# Design review: a minibinder against a Chloroflexota histidine kinase/HSP90-like ATPase

The target is a histidine kinase/HSP90-like ATPase domain-containing protein from Chloroflexota.

Target sequence: MQTESITIHATDNDILLPTTHLRELLMANHVSEEIIKSCETALADLLKKIVVDAYHNDEQQLITVNISYNGKGVYIETQDEGSPSEIPVHNVIMAKNLLPPESENEVDTQTKTKQSILDEVWYEVDMGKNIWQLVKYL

Starting binder, the first template: DDNYRFSFRRRPIKNGVSLLSQLFDMAGNLLFEIELVYSDGEAVLDVYLDPDAPDEVRARYQRIKATYEEVAEILLN

All structures here are computed, as is the direction of every change in binding, and none has been checked by experiment.

## Step 1: F6M

Binder F6, in the first strand, rests against target Y123 and forms a backbone hydrogen bond with target V125. With methionine in its place, the modelled interface deteriorates, and the template is unchanged.

The mutant has no reliable bound position from which to read contacts. A flexible thioether is probably a poor substitute for a flat ring against the target tyrosine.

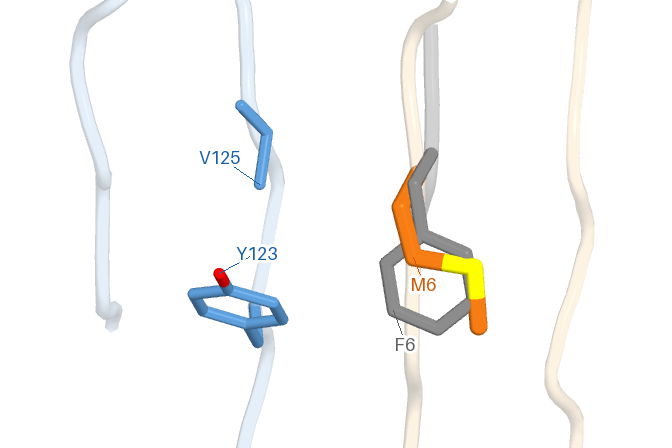
F6M beside target Y123 and V125, with the old side chain in gray, the new one in orange and target residues in blue. Dashes in these pictures mark polar contacts in a single prediction; the discussion ignores those that don't recur across predictions.

## Step 2: R10Q

Further along that strand, binder R10 contacts target L98 and V121, hydrogen-bonds to the backbone of L118 and pairs its own backbone with V121. Glutamine is predicted to be helpful, and R10Q enters the template.

Q10 keeps the V121 backbone bond and trades the other contacts for one with target M94, while binder F6 gains packing against target V125. A shorter, uncharged side chain may sit more comfortably beside this largely nonpolar patch.

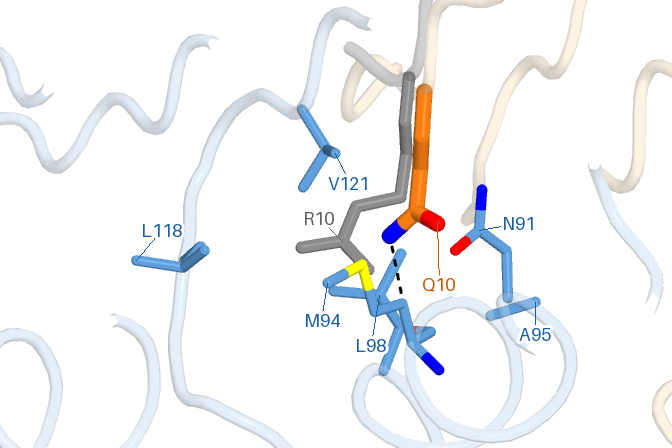
R10Q with target M94, L98, L118 and V121 among its surroundings.

## Step 3: Q10M

Binder Q10, which touches target M94 and shares a backbone bond with V121, becomes methionine. The mutation is predicted to be harmful, so glutamine stays.

The complex cannot be modelled with confidence. Since the two side chains are similar in length, the result suggests that the polar amide matters, even with nonpolar neighbors.

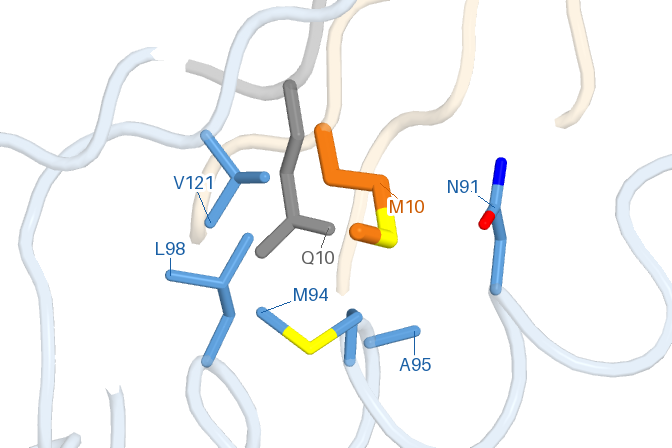
Q10M near target N91, M94, A95, L98 and V121.

## Step 4: G16W

Binder G16 lies in the second strand and has no lasting contact with the target. Tryptophan here makes the modelled interface deteriorate and is not kept.

The binder's placement becomes uncertain, and contacts offer no explanation. The fold may depend on glycine's small size or backbone freedom.

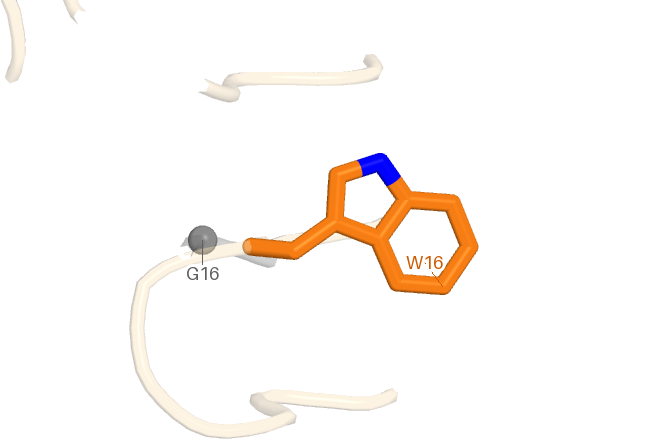
G16W, with no target residue near enough to be shown.

## Step 5: R60N

In the binder's helix, R60 only grazes target S85 and E86. Asparagine is predicted to be harmful, and the template retains arginine.

N60 still brushes E86, but binder R63 loses its salt bridge to that residue and binder F6 loses its packing against target V125. The mutation removes positive charge near an acidic residue and may shift the binder, though neither lost contact is established as the cause.

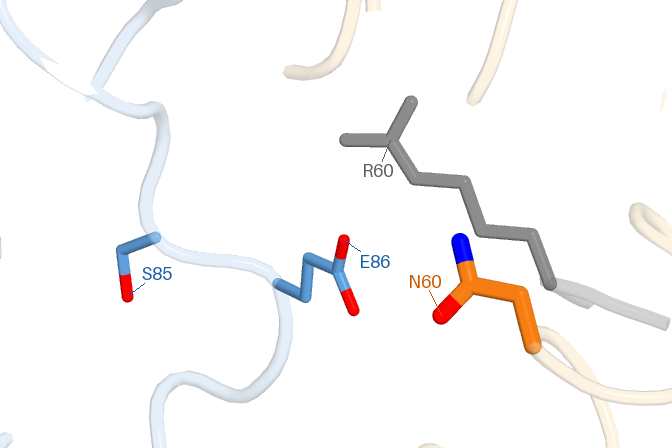
R60N next to target S85 and E86.

## Step 6: S7Q

Binder S7, in the first strand, makes marginal contact with target Y123 and E124. Changing it to glutamine leaves the modelled interface about the same, so serine remains.

The longer side chain reaches E124 and lies against it. This added polar contact apparently contributes little.

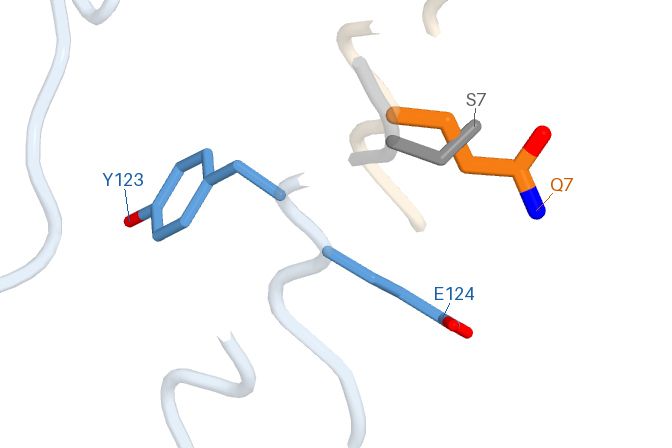
S7Q alongside target Y123 and E124.

## Step 7: F6L

In the template, binder F6 nestles against target I87, Y123 and V125, with a backbone bond to V125. On mutation to leucine, the modelled interface deteriorates sharply. F6 stays.

No dependable bound arrangement emerges. Leucine and methionine are both hydrophobic and both fall short, which suggests that this site needs the shape and breadth of an aromatic ring.

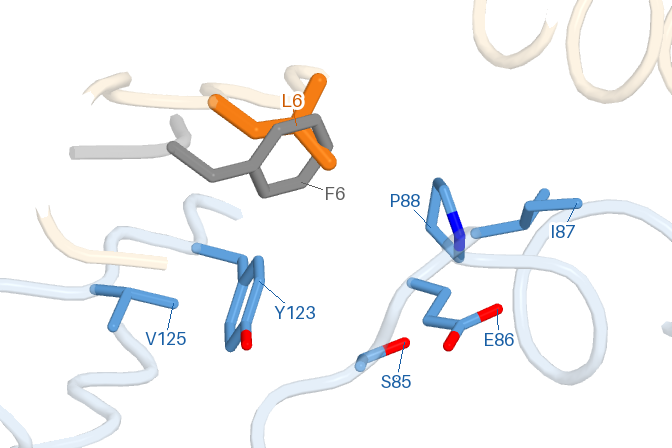
F6L among target residues including I87, Y123 and V125.

## Step 8: R63F

Binder R63 extends from the helix to form a salt bridge with target E86. Phenylalanine at this position is predicted to be harmful and is set aside.

F63 settles against target P88, and binder L19 gains contact with target L98. However, binder F6 and F8 lose their packing against target V125 and Y123, respectively. The bulky ring may make its new contact at the expense of the first strand's fit.

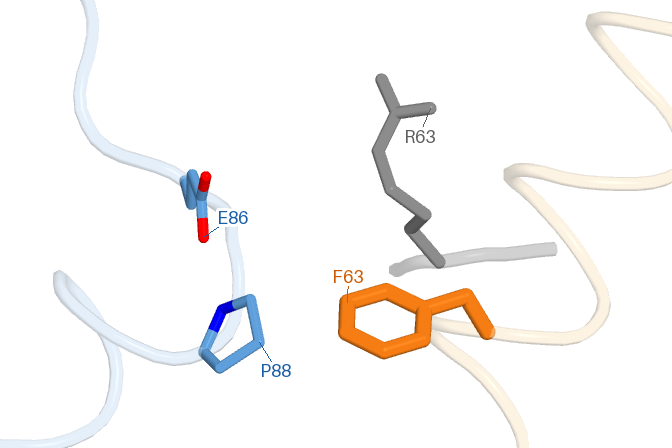
R63F with target E86 and P88.

## Step 9: Q10E

Glutamate replaces binder Q10, the residue lying against target M94 and backbone-bonded to V121. The modelled interface deteriorates, and the template keeps Q10.

The mutant's docking is too uncertain to describe. Glutamate has nearly the shape of glutamine, so charge is the likely problem. Taken with arginine and methionine, it points to a preference for a polar but neutral side chain.

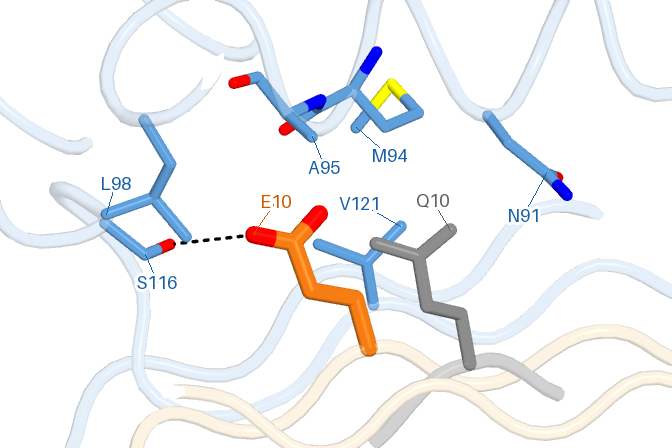
Q10E amid target N91, M94, A95, L98, S116 and V121.

## Step 10: R63L

Binder R63, the salt-bridge partner of target E86, now becomes leucine. This mutation is predicted to be harmless, but it brings no gain and is not adopted.

L63 gives up the salt bridge and only skims target I87. The bridge therefore seems dispensable, and phenylalanine's penalty more plausibly comes from its bulk or shape than from the missing charge.

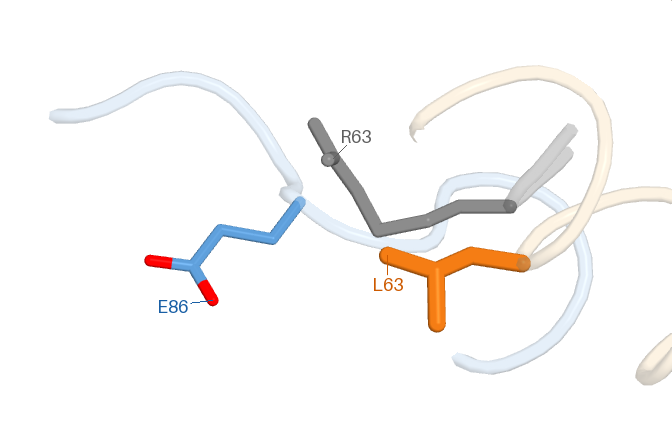
R63L opposite target E86.

## Step 11: D1Y

Binder D1, in the N-terminal loop, touches target P84. With tyrosine there, the modelled interface is essentially unchanged, and D1 remains in the template.

Y1 contacts target G128 instead, and binder F6 loses its packing against target V125. The chain end is probably mobile enough to change partners at little cost.

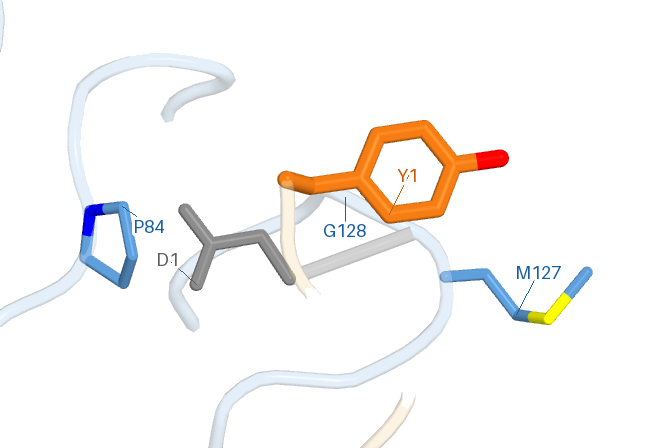
D1Y near target P84, M127 and G128.

## Step 12: F8L

Binder F8, in the first strand, lies against target I87, P88, N91 and Y123 and pairs its backbone with Y123. Leucine is predicted to be very harmful, so phenylalanine is retained.

The model no longer settles on a credible complex. As at position 6, the ring seems important: it spans the target's strand and the neighboring loop and helix, a space that leucine probably cannot fill.

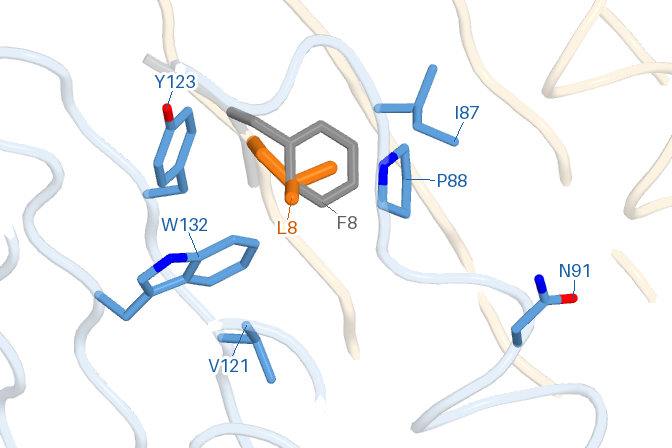
F8L surrounded by target I87, P88, N91, V121, Y123 and W132.

## Step 13: I64V

Binder I64, in the helix, has only glancing contact with target I87 and P88. Trimming it to valine makes no appreciable difference to the modelled interface, and the template stays as it is.

V64 lightly touches target E86, suggesting a peripheral position. Binder F6 again loses its packing against target V125 without a penalty, so that contact alone is unlikely to explain earlier outcomes.

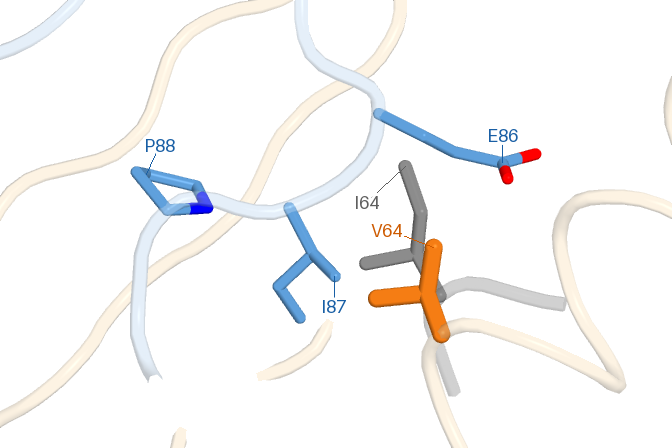
I64V beside target E86, I87 and P88.

## Step 14: P12V

Binder P12 sits toward the end of the first strand, against target D119. When it becomes valine, the modelled interface improves, and P12V joins R10Q in the template.

V12 keeps the D119 contact, adds a backbone hydrogen bond to it and reaches target L98. Binder Q10 also gains contact with target A95. Proline lacks a backbone NH, whereas valine has one and favors strands, so the gain probably reflects longer strand pairing, perhaps aided by nonpolar packing.

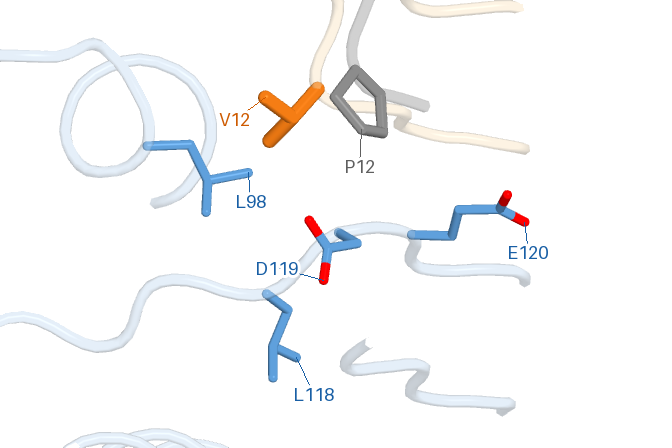
P12V with target L98, L118, D119 and E120.

## Step 15: M26R

Binder M26 occupies a loop and makes no persistent contact with the target. Arginine is predicted to be very helpful, and M26R is carried forward.

R26 forms a salt bridge with target D126 and lies against M127. Its long, positively charged side chain likely adds an anchor where the target's acidic strand ends, at the opposite end of the pairing from binder V12.

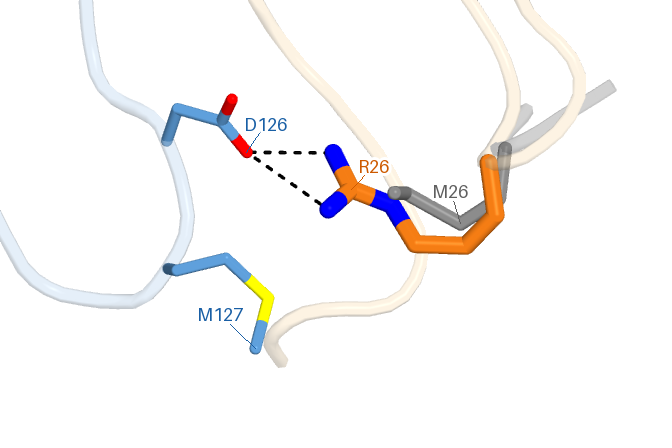
M26R next to target D126 and M127.

## Step 16: R11L

Binder R11, in the first strand, rests on target E120 and forms a salt bridge with it. Leucine is predicted to be harmless but no better, so R11 stays.

L11 still contacts E120 and also meets target W122. Nonpolar packing against the tryptophan may offset the lost charge pair, or that pair may contribute little.

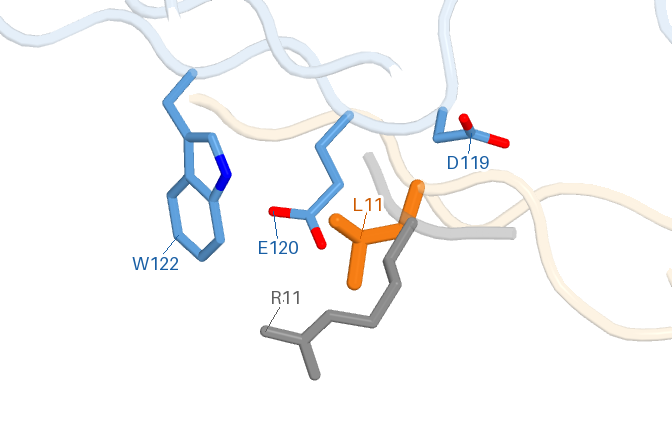
R11L alongside target D119, E120 and W122.

## Step 17: T67S

In the current template, binder T67 in the helix leans on target H90. The modelled interface holds about steady with serine, and threonine is kept.

S67 preserves the H90 contact, so threonine's extra methyl group appears unnecessary.

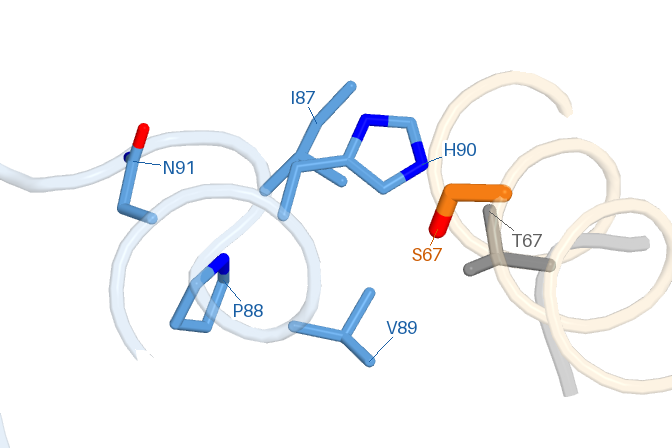
T67S near target I87, P88, V89, H90 and N91.

## The resulting design

The best design is the template established in step 15, carrying R10Q, P12V and M26R. Its interface is modelled with confidence and is predicted to be greatly improved over the start.

Final sequence: DDNYRFSFRQRVIKNGVSLLSQLFDRAGNLLFEIELVYSDGEAVLDVYLDPDAPDEVRARYQRIKATYEEVAEILLN

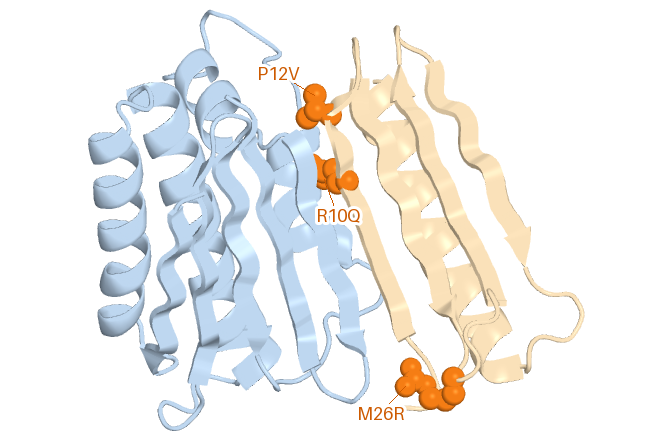
The whole final complex, with the target in pale blue, the binder in pale orange and the side chains changed by R10Q, P12V and M26R as orange spheres.

## What this target wants from a binder

The predictions favor a binder strand that pairs with the target strand running from D119 to D126. Binder F6, F8, Q10 and V12 form backbone hydrogen bonds with target V125, Y123, V121 and D119, respectively. Phenylalanine is preferred at binder positions 6 and 8. In the final model both rings meet target Y123, with F6 also against V125 and F8 against V89. Position 10 does best with neutral, polar glutamine, although its only steady contact in that model is through the backbone. Position 12 favors a strand-forming residue with a free backbone NH, such as valine.

Around this core, the models place positive side chains against the target's acidic strand. Binder R26, paired with target D126, brings the largest predicted gain. Binder R5 and R11 pair with target E124 and E120, but salt bridges are not equally valuable, since leucine can replace either R11 or R63 with little predicted effect. Binder R9 against target W122 and binder V17 against target L98 add packing that no step tests, while either threonine or serine at binder position 67 suits target H90.

The predictions argue against leucine or methionine at binder position 6, leucine at 8, methionine or a charged residue at 10, and proline at 12. They also disfavor tryptophan in place of G16, asparagine in place of R60 and phenylalanine at 63, where new contacts come with poorer packing along the paired strand.